# Designing a nanobody against OLC1v1004975C1

The target was OLC1v1004975C1 from *Oldenlandia corymbosa* var. *corymbosa*.

Target sequence: MDRLHNSSSKPPSESARQKRPIVYDTTDAINYMREVRDTYLDQREKYDEFIVLMRAYKDKRVDDLGVIAGLKKLFVGNRNLLLGFNKFLPQGYEITVDDEEEGNPNEKIRESELALGFVEKIKKRFESNNHVCNSFLHHLDAYKHGRMSFDEVYREVASLFKDHPDLLSEFTNIF

Starting nanobody, numbered sequentially rather than by an antibody scheme: EVQLVESGGGLVQAGGSLRLSCVASGITLSNRNMAWYRQPPGNERDWVATILPTQIIYADSVKGRFTVSRDNAKNTLYLQMNSLEPEDTATYYCWDFNNYIWGQGTLVTVSS

Predicted starting complex, target first:
Amino acid sequence: MDRLHNSSSKPPSESARQKRPIVYDTTDAINYMREVRDTYLDQREKYDEFIVLMRAYKDKRVDDLGVIAGLKKLFVGNRNLLLGFNKFLPQGYEITVDDEEEGNPNEKIRESELALGFVEKIKKRFESNNHVCNSFLHHLDAYKHGRMSFDEVYREVASLFKDHPDLLSEFTNIF
Amino acid sequence: EVQLVESGGGLVQAGGSLRLSCVASGITLSNRNMAWYRQPPGNERDWVATILPTQIIYADSVKGRFTVSRDNAKNTLYLQMNSLEPEDTATYYCWDFNNYIWGQGTLVTVSS
């Protein structure tokens, strides 16, 4: 049950969100928008793109993961703005910025680090329900040791992440 | 702005067929990882199928009955649904793995 991903009938995972600042404070939102405006005073095009993205997010044309992807593209090289948005996101959807995302020159090492980062994301998102992470690791082990084919593992992972299409997207792109 | 628009849903009798369309704008669908999902009324969303450049992978519940294809010239993803069952009743969505976006969905109702 992941209310953060287009769930229409169930509330968000409230226990997972209690570990983040509450996103009810409109002052925080106003201050963040002002910070973005001030950062890009010389680059009105970037601020305009940010406003378009925020309107799309508000109107639910873009979900939590879509806004994260858009912000990562828009705010390349600005850790403060990227990390500053995390206070408005549910737990397990945290924007991360590391050397890999800032242009790590070794693509092969990056693939291994992407897989490790993905496992950590699953642990955080399913912190209250660790059998999901355990099941995923069991399926991955079966695939790695040839006990399951790719299409078999894919079906199991797709079922496991049925309410988390972003996780299926990342799995598909990494493996 | 990237958008996905599903269409082709409607009411159909059990055993019937229906073809859904997902028209993309702002992106090019060719060689892109895409998926179909569905959400039955009052239930959680289910994965239906994923189309990759190299293969198409179907959920067990639809394999053999549903076929995914794309028409690059029309920038459109299709879901051909045959031998429909009442359990296939749902709102169907396409999903873009790169931009993490949904369409608005198209409702399919299968009557017995």

All structures and binding effects described here were computed, not measured.

## Position 100 and the neighboring loops

With L52→P + Y100→R, predicted binding weakened sharply. The binder's L52, in CDR2, had grazed the target's F150 and T172, while its Y100, in CDR3, had rested against D166 and S169. The mutant could not be placed reliably on the target. Proline may have distorted CDR2, or arginine may have been a poor substitute for the flat ring, but the effects could not be separated.

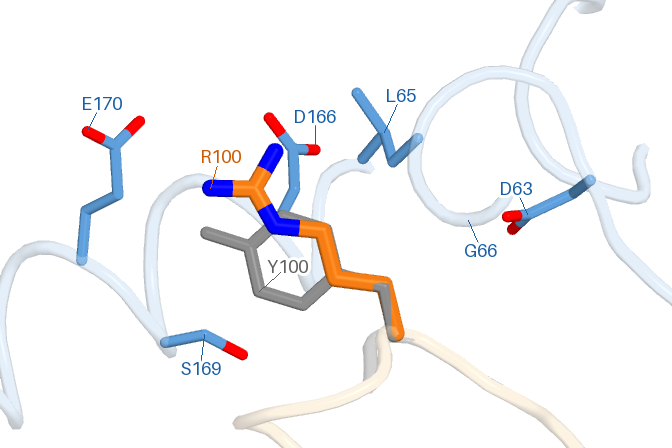
Y100→R overlaid on the earlier pose near target D166, S169 and E170, with the old side chain gray, the new one orange and target residues blue. In every panel, a dashed line is a polar contact in that particular model; the description keeps to bonds found in a majority of the models.

Grafting N33→S + Y100→K onto the starting design loosened its predicted grip. In CDR1, N33 had donated or accepted a hydrogen bond at the target's N173, whereas the shorter serine only brushed T172. The lysine kept just a faint contact with target S169, and the pose shifted. Either loss could have contributed.

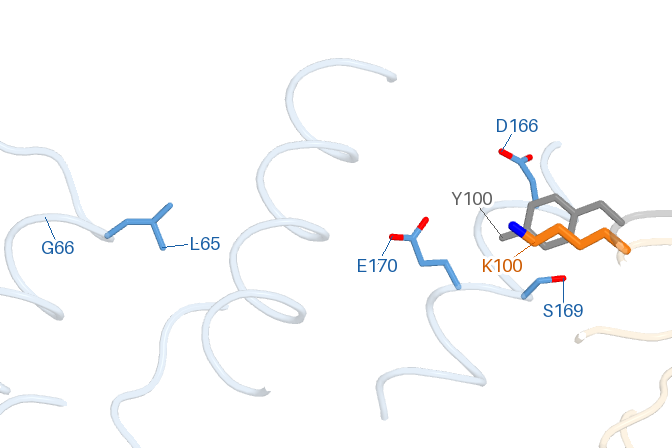
Y100→K near target D166, S169 and E170.

The complex bearing N31→L + Y100→K was likely about as tight as the starting one. The binder shifted, and CDR1 position 31, previously without a stable contact, packed against the target's Y32, E35 and G84 and made a backbone hydrogen bond to N80. K100 lay against target D166, while the binder's F97 left T172. The new contacts may merely have offset those lost, and the starting design was retained.

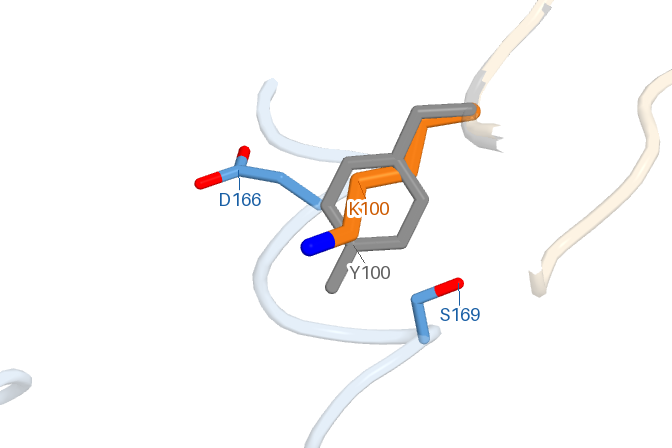
Y100→K beside target D166 and S169, with the old binder overlaid on the new pose.

## Along the target's C-terminal helices

With N98→D in CDR3, modelled binding became far weaker. The asparagine had only skimmed the target's N173, yet the mutant had no dependable pose. Because the two side chains are nearly the same size, the added negative charge was the probable cause.

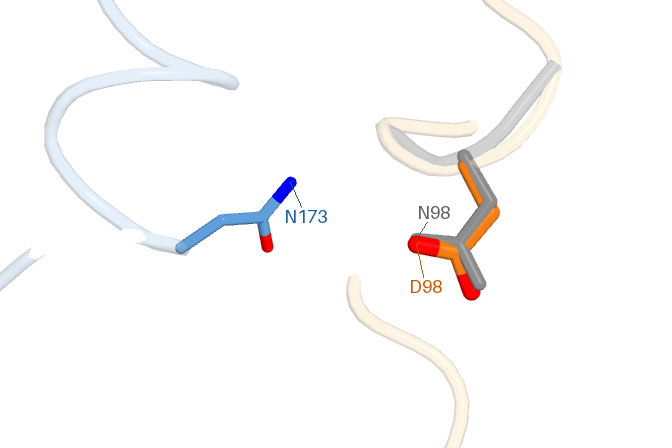
N98→D overlaid on the earlier pose beside target N173.

Introducing I57→L + N99→Q loosened the predicted hold on the target. I57, in CDR2, had packed against the target's F150, D151 and Y154, but leucine lost F150 as the pose moved. Neither residue at CDR3 position 99 made a lasting contact. Isoleucine branches closer to the backbone and may have fitted this aromatic patch better, although an indirect effect of Q99 remained possible.

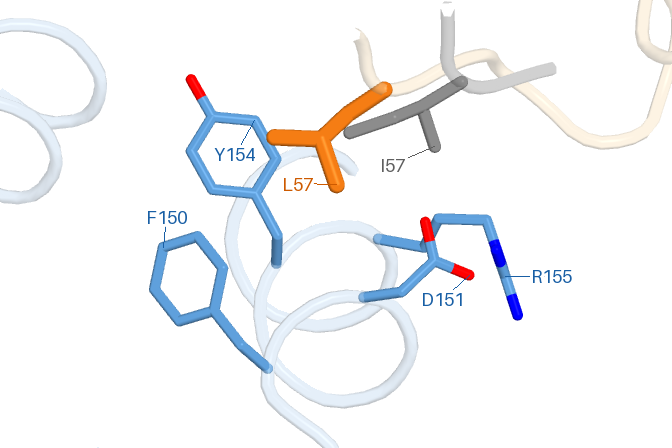
I57→L against target F150, D151, Y154 and R155.

The complex formed with Y58→K + Y100→H was likely no tighter or looser than before. CDR2 position 58 went from a marginal contact with the target's R155 to a backbone hydrogen bond, which requires no particular side chain. Histidine preserved the packing on target D166 and S169, suggesting that a smaller ring could serve there. Neither substitution was kept.

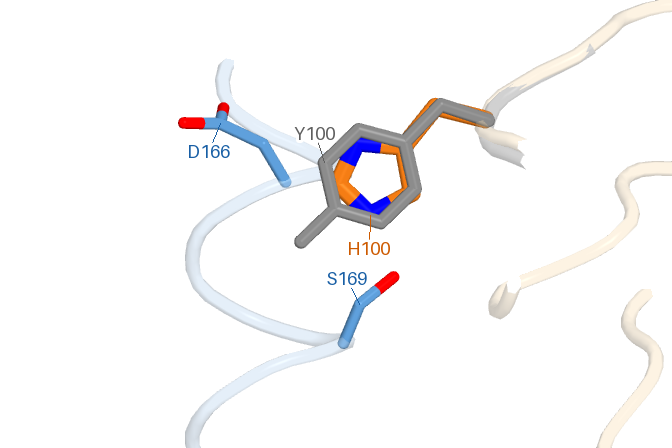
Y100→H beside target D166 and S169, with the old binder overlaid on the new pose.

With N33→G + Y100→F, binding was predicted to weaken. Glycine, lacking a side chain, gave up the hydrogen bond to the target's N173, and phenylalanine packed on I68 and D166 instead of D166 and S169. In the shifted pose, the binder's L52 settled against target T172 and its Q55 against F150, but these gains apparently did not compensate.

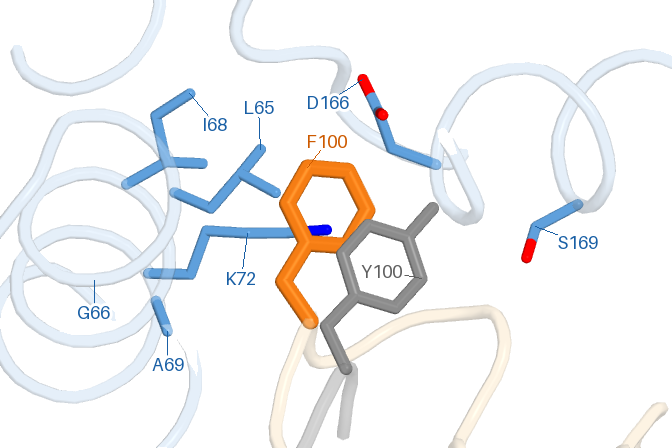
Y100→F near target I68, D166 and S169.

Adding N33→K alone left the predicted grip essentially unchanged. Lysine kept a hydrogen bond to the target's N173, packed on T172 and bonded to that residue's side chain and backbone. Other contacts were traded: the binder's W95 lost its hydrogen bond to target S169 while F97 gained one through its backbone, and F97 left T172 while Y100 reached I68. A richer local network thus brought no net benefit, and the starting design remained the best design so far.

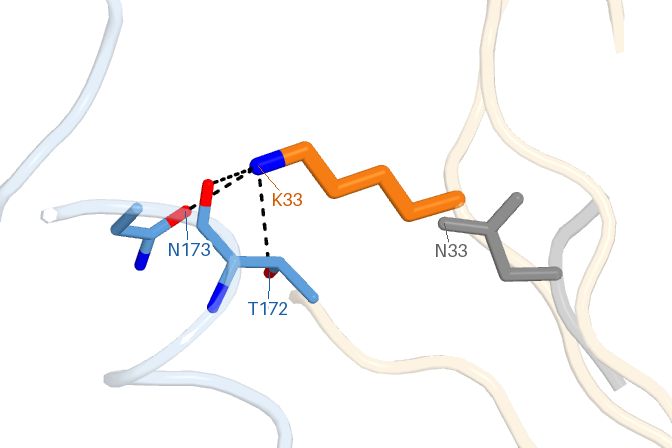
N33→K beside target T172 and N173.

## Position 98 and the margins of the interface

The complex bearing N98→I was likely tighter, and this mutant became the best design so far. Where asparagine had scarcely reached the target's N173, isoleucine packed against L53, plausibly shielding nonpolar surface from water. The binder also engaged more of that region: V2 met target V52, the T28 backbone formed a hydrogen bond to E49, and R32 made a salt bridge with E49.

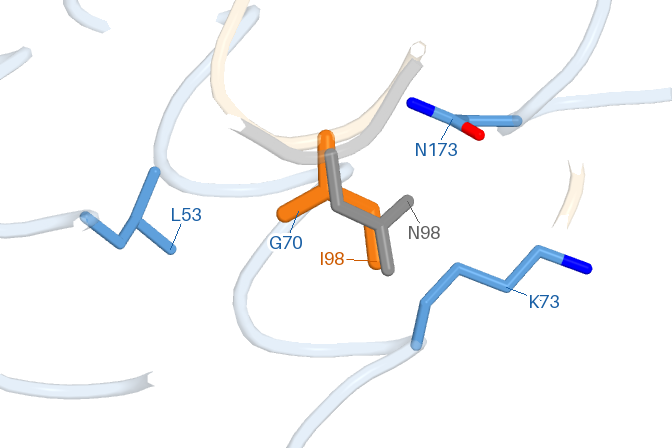
N98→I among target L53, G70, K73 and N173, with the old binder overlaid on the new pose.

With Q55→R + I98→N, predicted binding fell below that of the I98 design. In CDR2, glutamine had been at the fringe of the target's F150 and D151, whereas arginine packed on the first and formed a salt bridge with the second. The restored N98, however, only grazed target L53 and N173, and the binder's T28 lost its bond to E49. Losing the isoleucine may have outweighed the new charge pair.

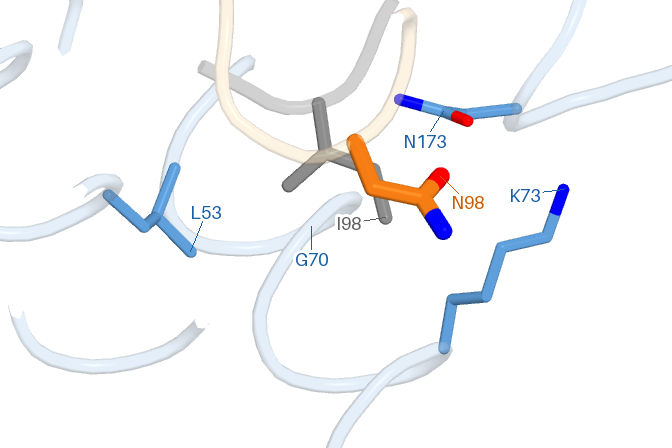
I98→N among target L53, G70, K73 and N173.

Grafting A59→R onto the best design so far greatly loosened its modelled grip. Neither residue at this CDR2 position held a contact with the target. The binder's D46 gained a salt bridge to target K162 and its Y37 packed on P165, but V2, T28 and R32 lost their contacts with V52 and E49. The contacts did not readily explain so large a penalty, though extra positive charge near the target's R155 may have played a part.

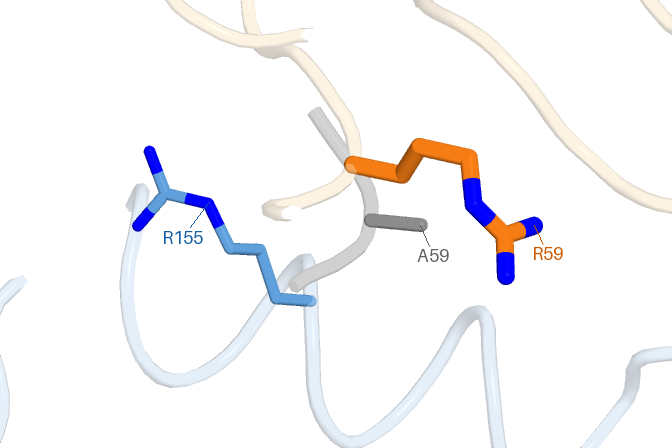
A59→R near target R155.

The complex formed with I98→Q + Y100→H was likely looser. Glutamine found no stable partner in place of the target's L53. Y100 had by then been packing on target R61, V62, D166 and S169, of which histidine retained only D166, and the contacts with V52 and E49 disappeared. The result fitted a preference for a nonpolar residue at 98, without isolating it.

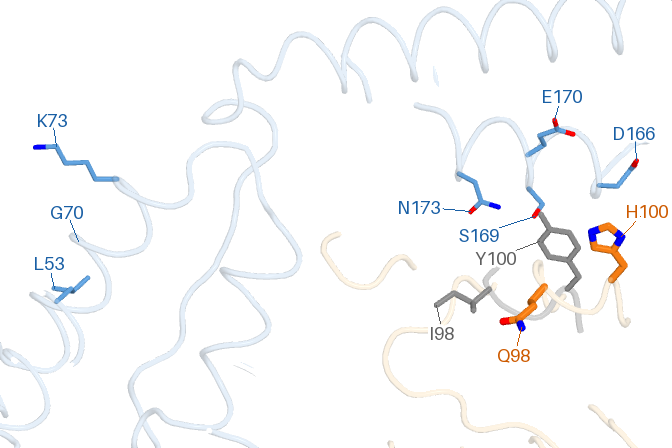
I98→Q + Y100→H near target L53, K73, D166, S169 and N173.

With G26→K in CDR1, predicted binding held steady. Glycine had lightly touched the target's E49, and lysine touched V52 just as lightly, forming no salt bridge. The binder's T28 gained a hydrogen bond to E49, but position 26 seemed too peripheral to matter, and the substitution was not kept.

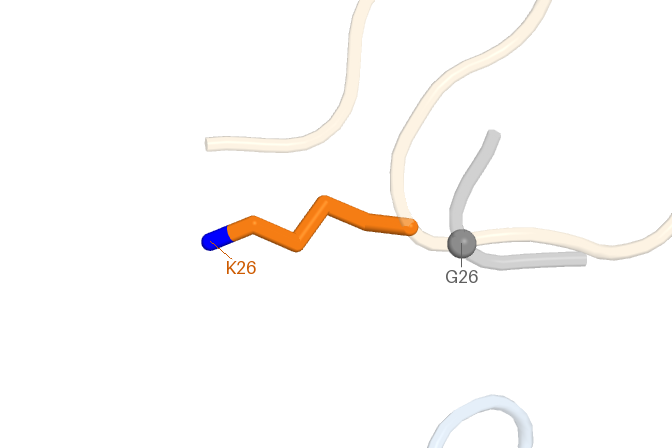
G26→K, with no target residue near enough to be drawn.

## The CDR2 face and the surface around T172

Adding Q55→R + Y58→D improved the predicted grip, and both substitutions were carried forward. Each turned a glancing contact into a salt bridge: R55 paired with the target's D151, and D58 with R155, to which it also made a backbone hydrogen bond. These target residues lie about one helical turn apart, so CDR2 now offered a complementary charge to each. Their separate contributions were not resolved.

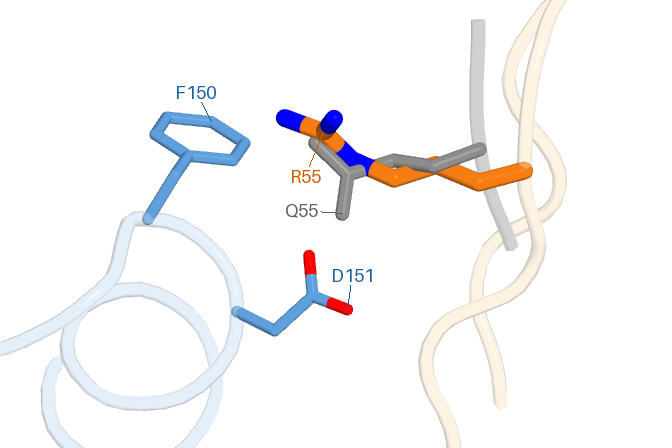
Q55→R beside target F150 and D151.

The complex bearing I98→N alone was likely looser than that of the new best design so far. Packing on the target's L53 gave way to a faint contact with N173, and the binder's F97 lost its backbone hydrogen bond to N173. This reversal confirmed the modelled preference for isoleucine and suggested that it also helped position the adjacent backbone.

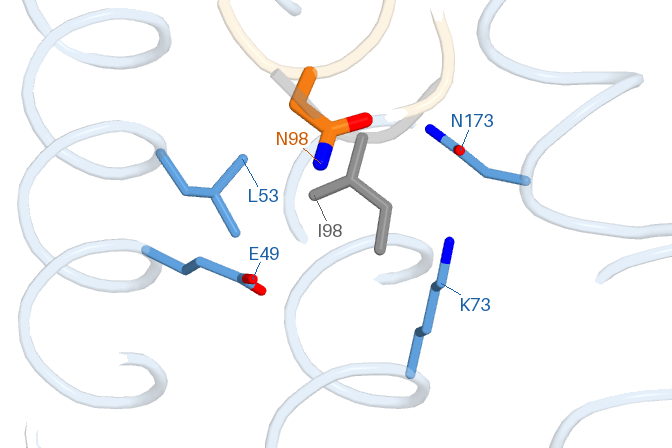
I98→N among target E49, L53, K73 and N173.

With T50→G + Y100→F, predicted binding dropped steeply, and no reliable pose emerged. T50, in CDR2, had both packed against and hydrogen-bonded to the target's Y154, which a glycine could not do in the same way. Y100, which had lain on target R61, V62, D166 and S169, lost only its hydroxyl. Removing the threonine was the more drastic chemical change, but neither substitution was tested alone.

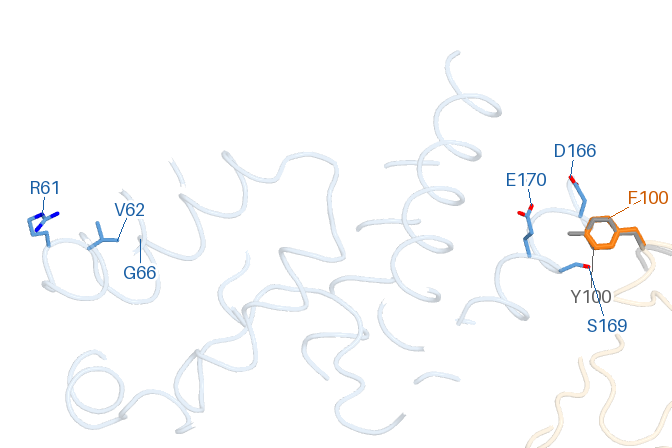
Y100→F near target R61, V62, D166 and S169.

Grafting N33→R onto the best design so far severely loosened its predicted hold. Arginine still packed on the target's T172, but lost the hydrogen bond to N173 and pressed against the like-charged K73. The binder's N99 also lost a backbone hydrogen bond to target R61. Lysine had been tolerated here in the starting design, so positive charge alone was an insufficient explanation. More likely, the bulkier group crowded K73 while abandoning N173.

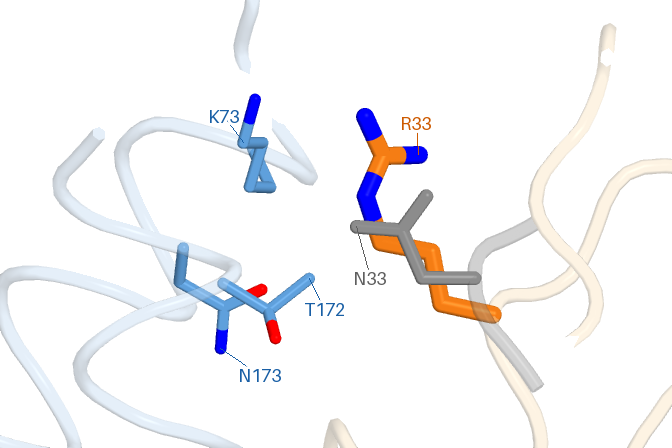
N33→R beside target K73, T172 and N173.

The complex formed with R32→Y + F97→M was likely tighter, and both substitutions were kept. In CDR3, methionine preserved phenylalanine's packing on the target's L168, S169 and T172 and the backbone hydrogen bond to N173. In CDR1, tyrosine surrendered the salt bridge to target E49 without finding another partner. The pose shifted, and the binder's V2 and N99 lost their contacts with target V52 and, for N99, R61. Flexible methionine may have seated better on the helix, but the contacts did not account for the gain.

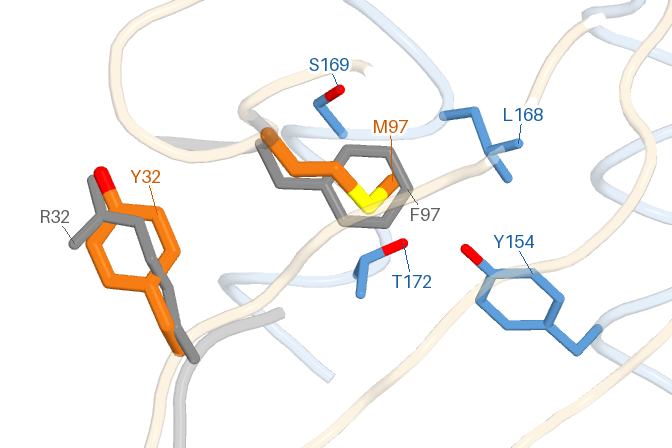
R32→Y + F97→M, with target Y154, L168, S169 and T172 drawn and the old binder overlaid on the new pose.

## What the target asks of a binder

The best design overall carried R32→Y + Q55→R + Y58→D + F97→M + N98→I. It had a confidently modelled interface and was predicted to bind far better than the starting nanobody.

Final sequence: EVQLVESGGGLVQAGGSLRLSCVASGITLSNYNMAWYRQPPGNERDWVATILPTRIIDADSVKGRFTVSRDNAKNTLYLQMNSLEPEDTATYYCWDMINYIWGQGTLVTVSS

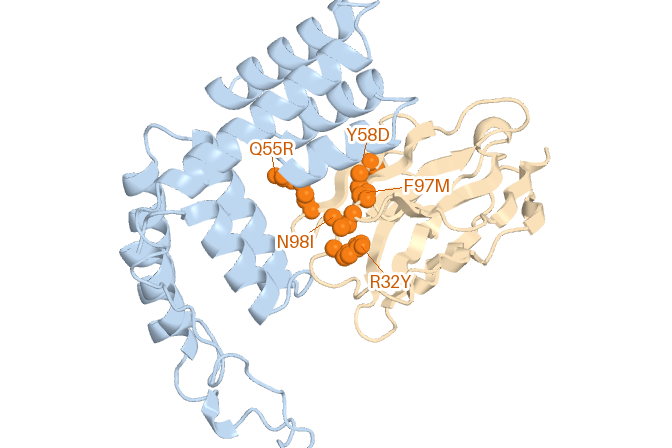
The final complex, with the target pale blue, the binder pale orange and the substituted side chains as orange spheres.

The predictions favored a binder that covered two helical stretches of the target. On the first, from F150 to A158, the binder's W47 and I57 supplied broad nonpolar packing, and the small polar T50 bonded to Y154. Complementary charges bordered this patch, with the binder's R55 facing target D151 and its D58 and D60 facing R155.

On the second stretch, the binder's aromatic Y37, W95 and W102 gathered around target P165, and Y100 covered D166 and S169. Methionine at 97 lay along target L168, S169 and T172, while position 33 appeared to need a polar side chain able to bond to N173. The framework contacts persisted in the final model, although no substitution probed them.

At binder position 98, the predictions preferred nonpolar isoleucine to the polar alternatives, even though its contact with target L53 was not among the firm contacts of the final model. The salt bridge to target E49 and the packing on V52 appeared dispensable.

The clearest things to avoid were aspartate at 98 and arginine at 33 or 59, each strongly disfavored on its own. Proline at 52, glycine at 50, leucine at 57 and shorter residues at 33 were also suspect, though tested only in pairs. No mutant that replaced Y100 improved predicted binding, so the models gave no reason to give up that tyrosine.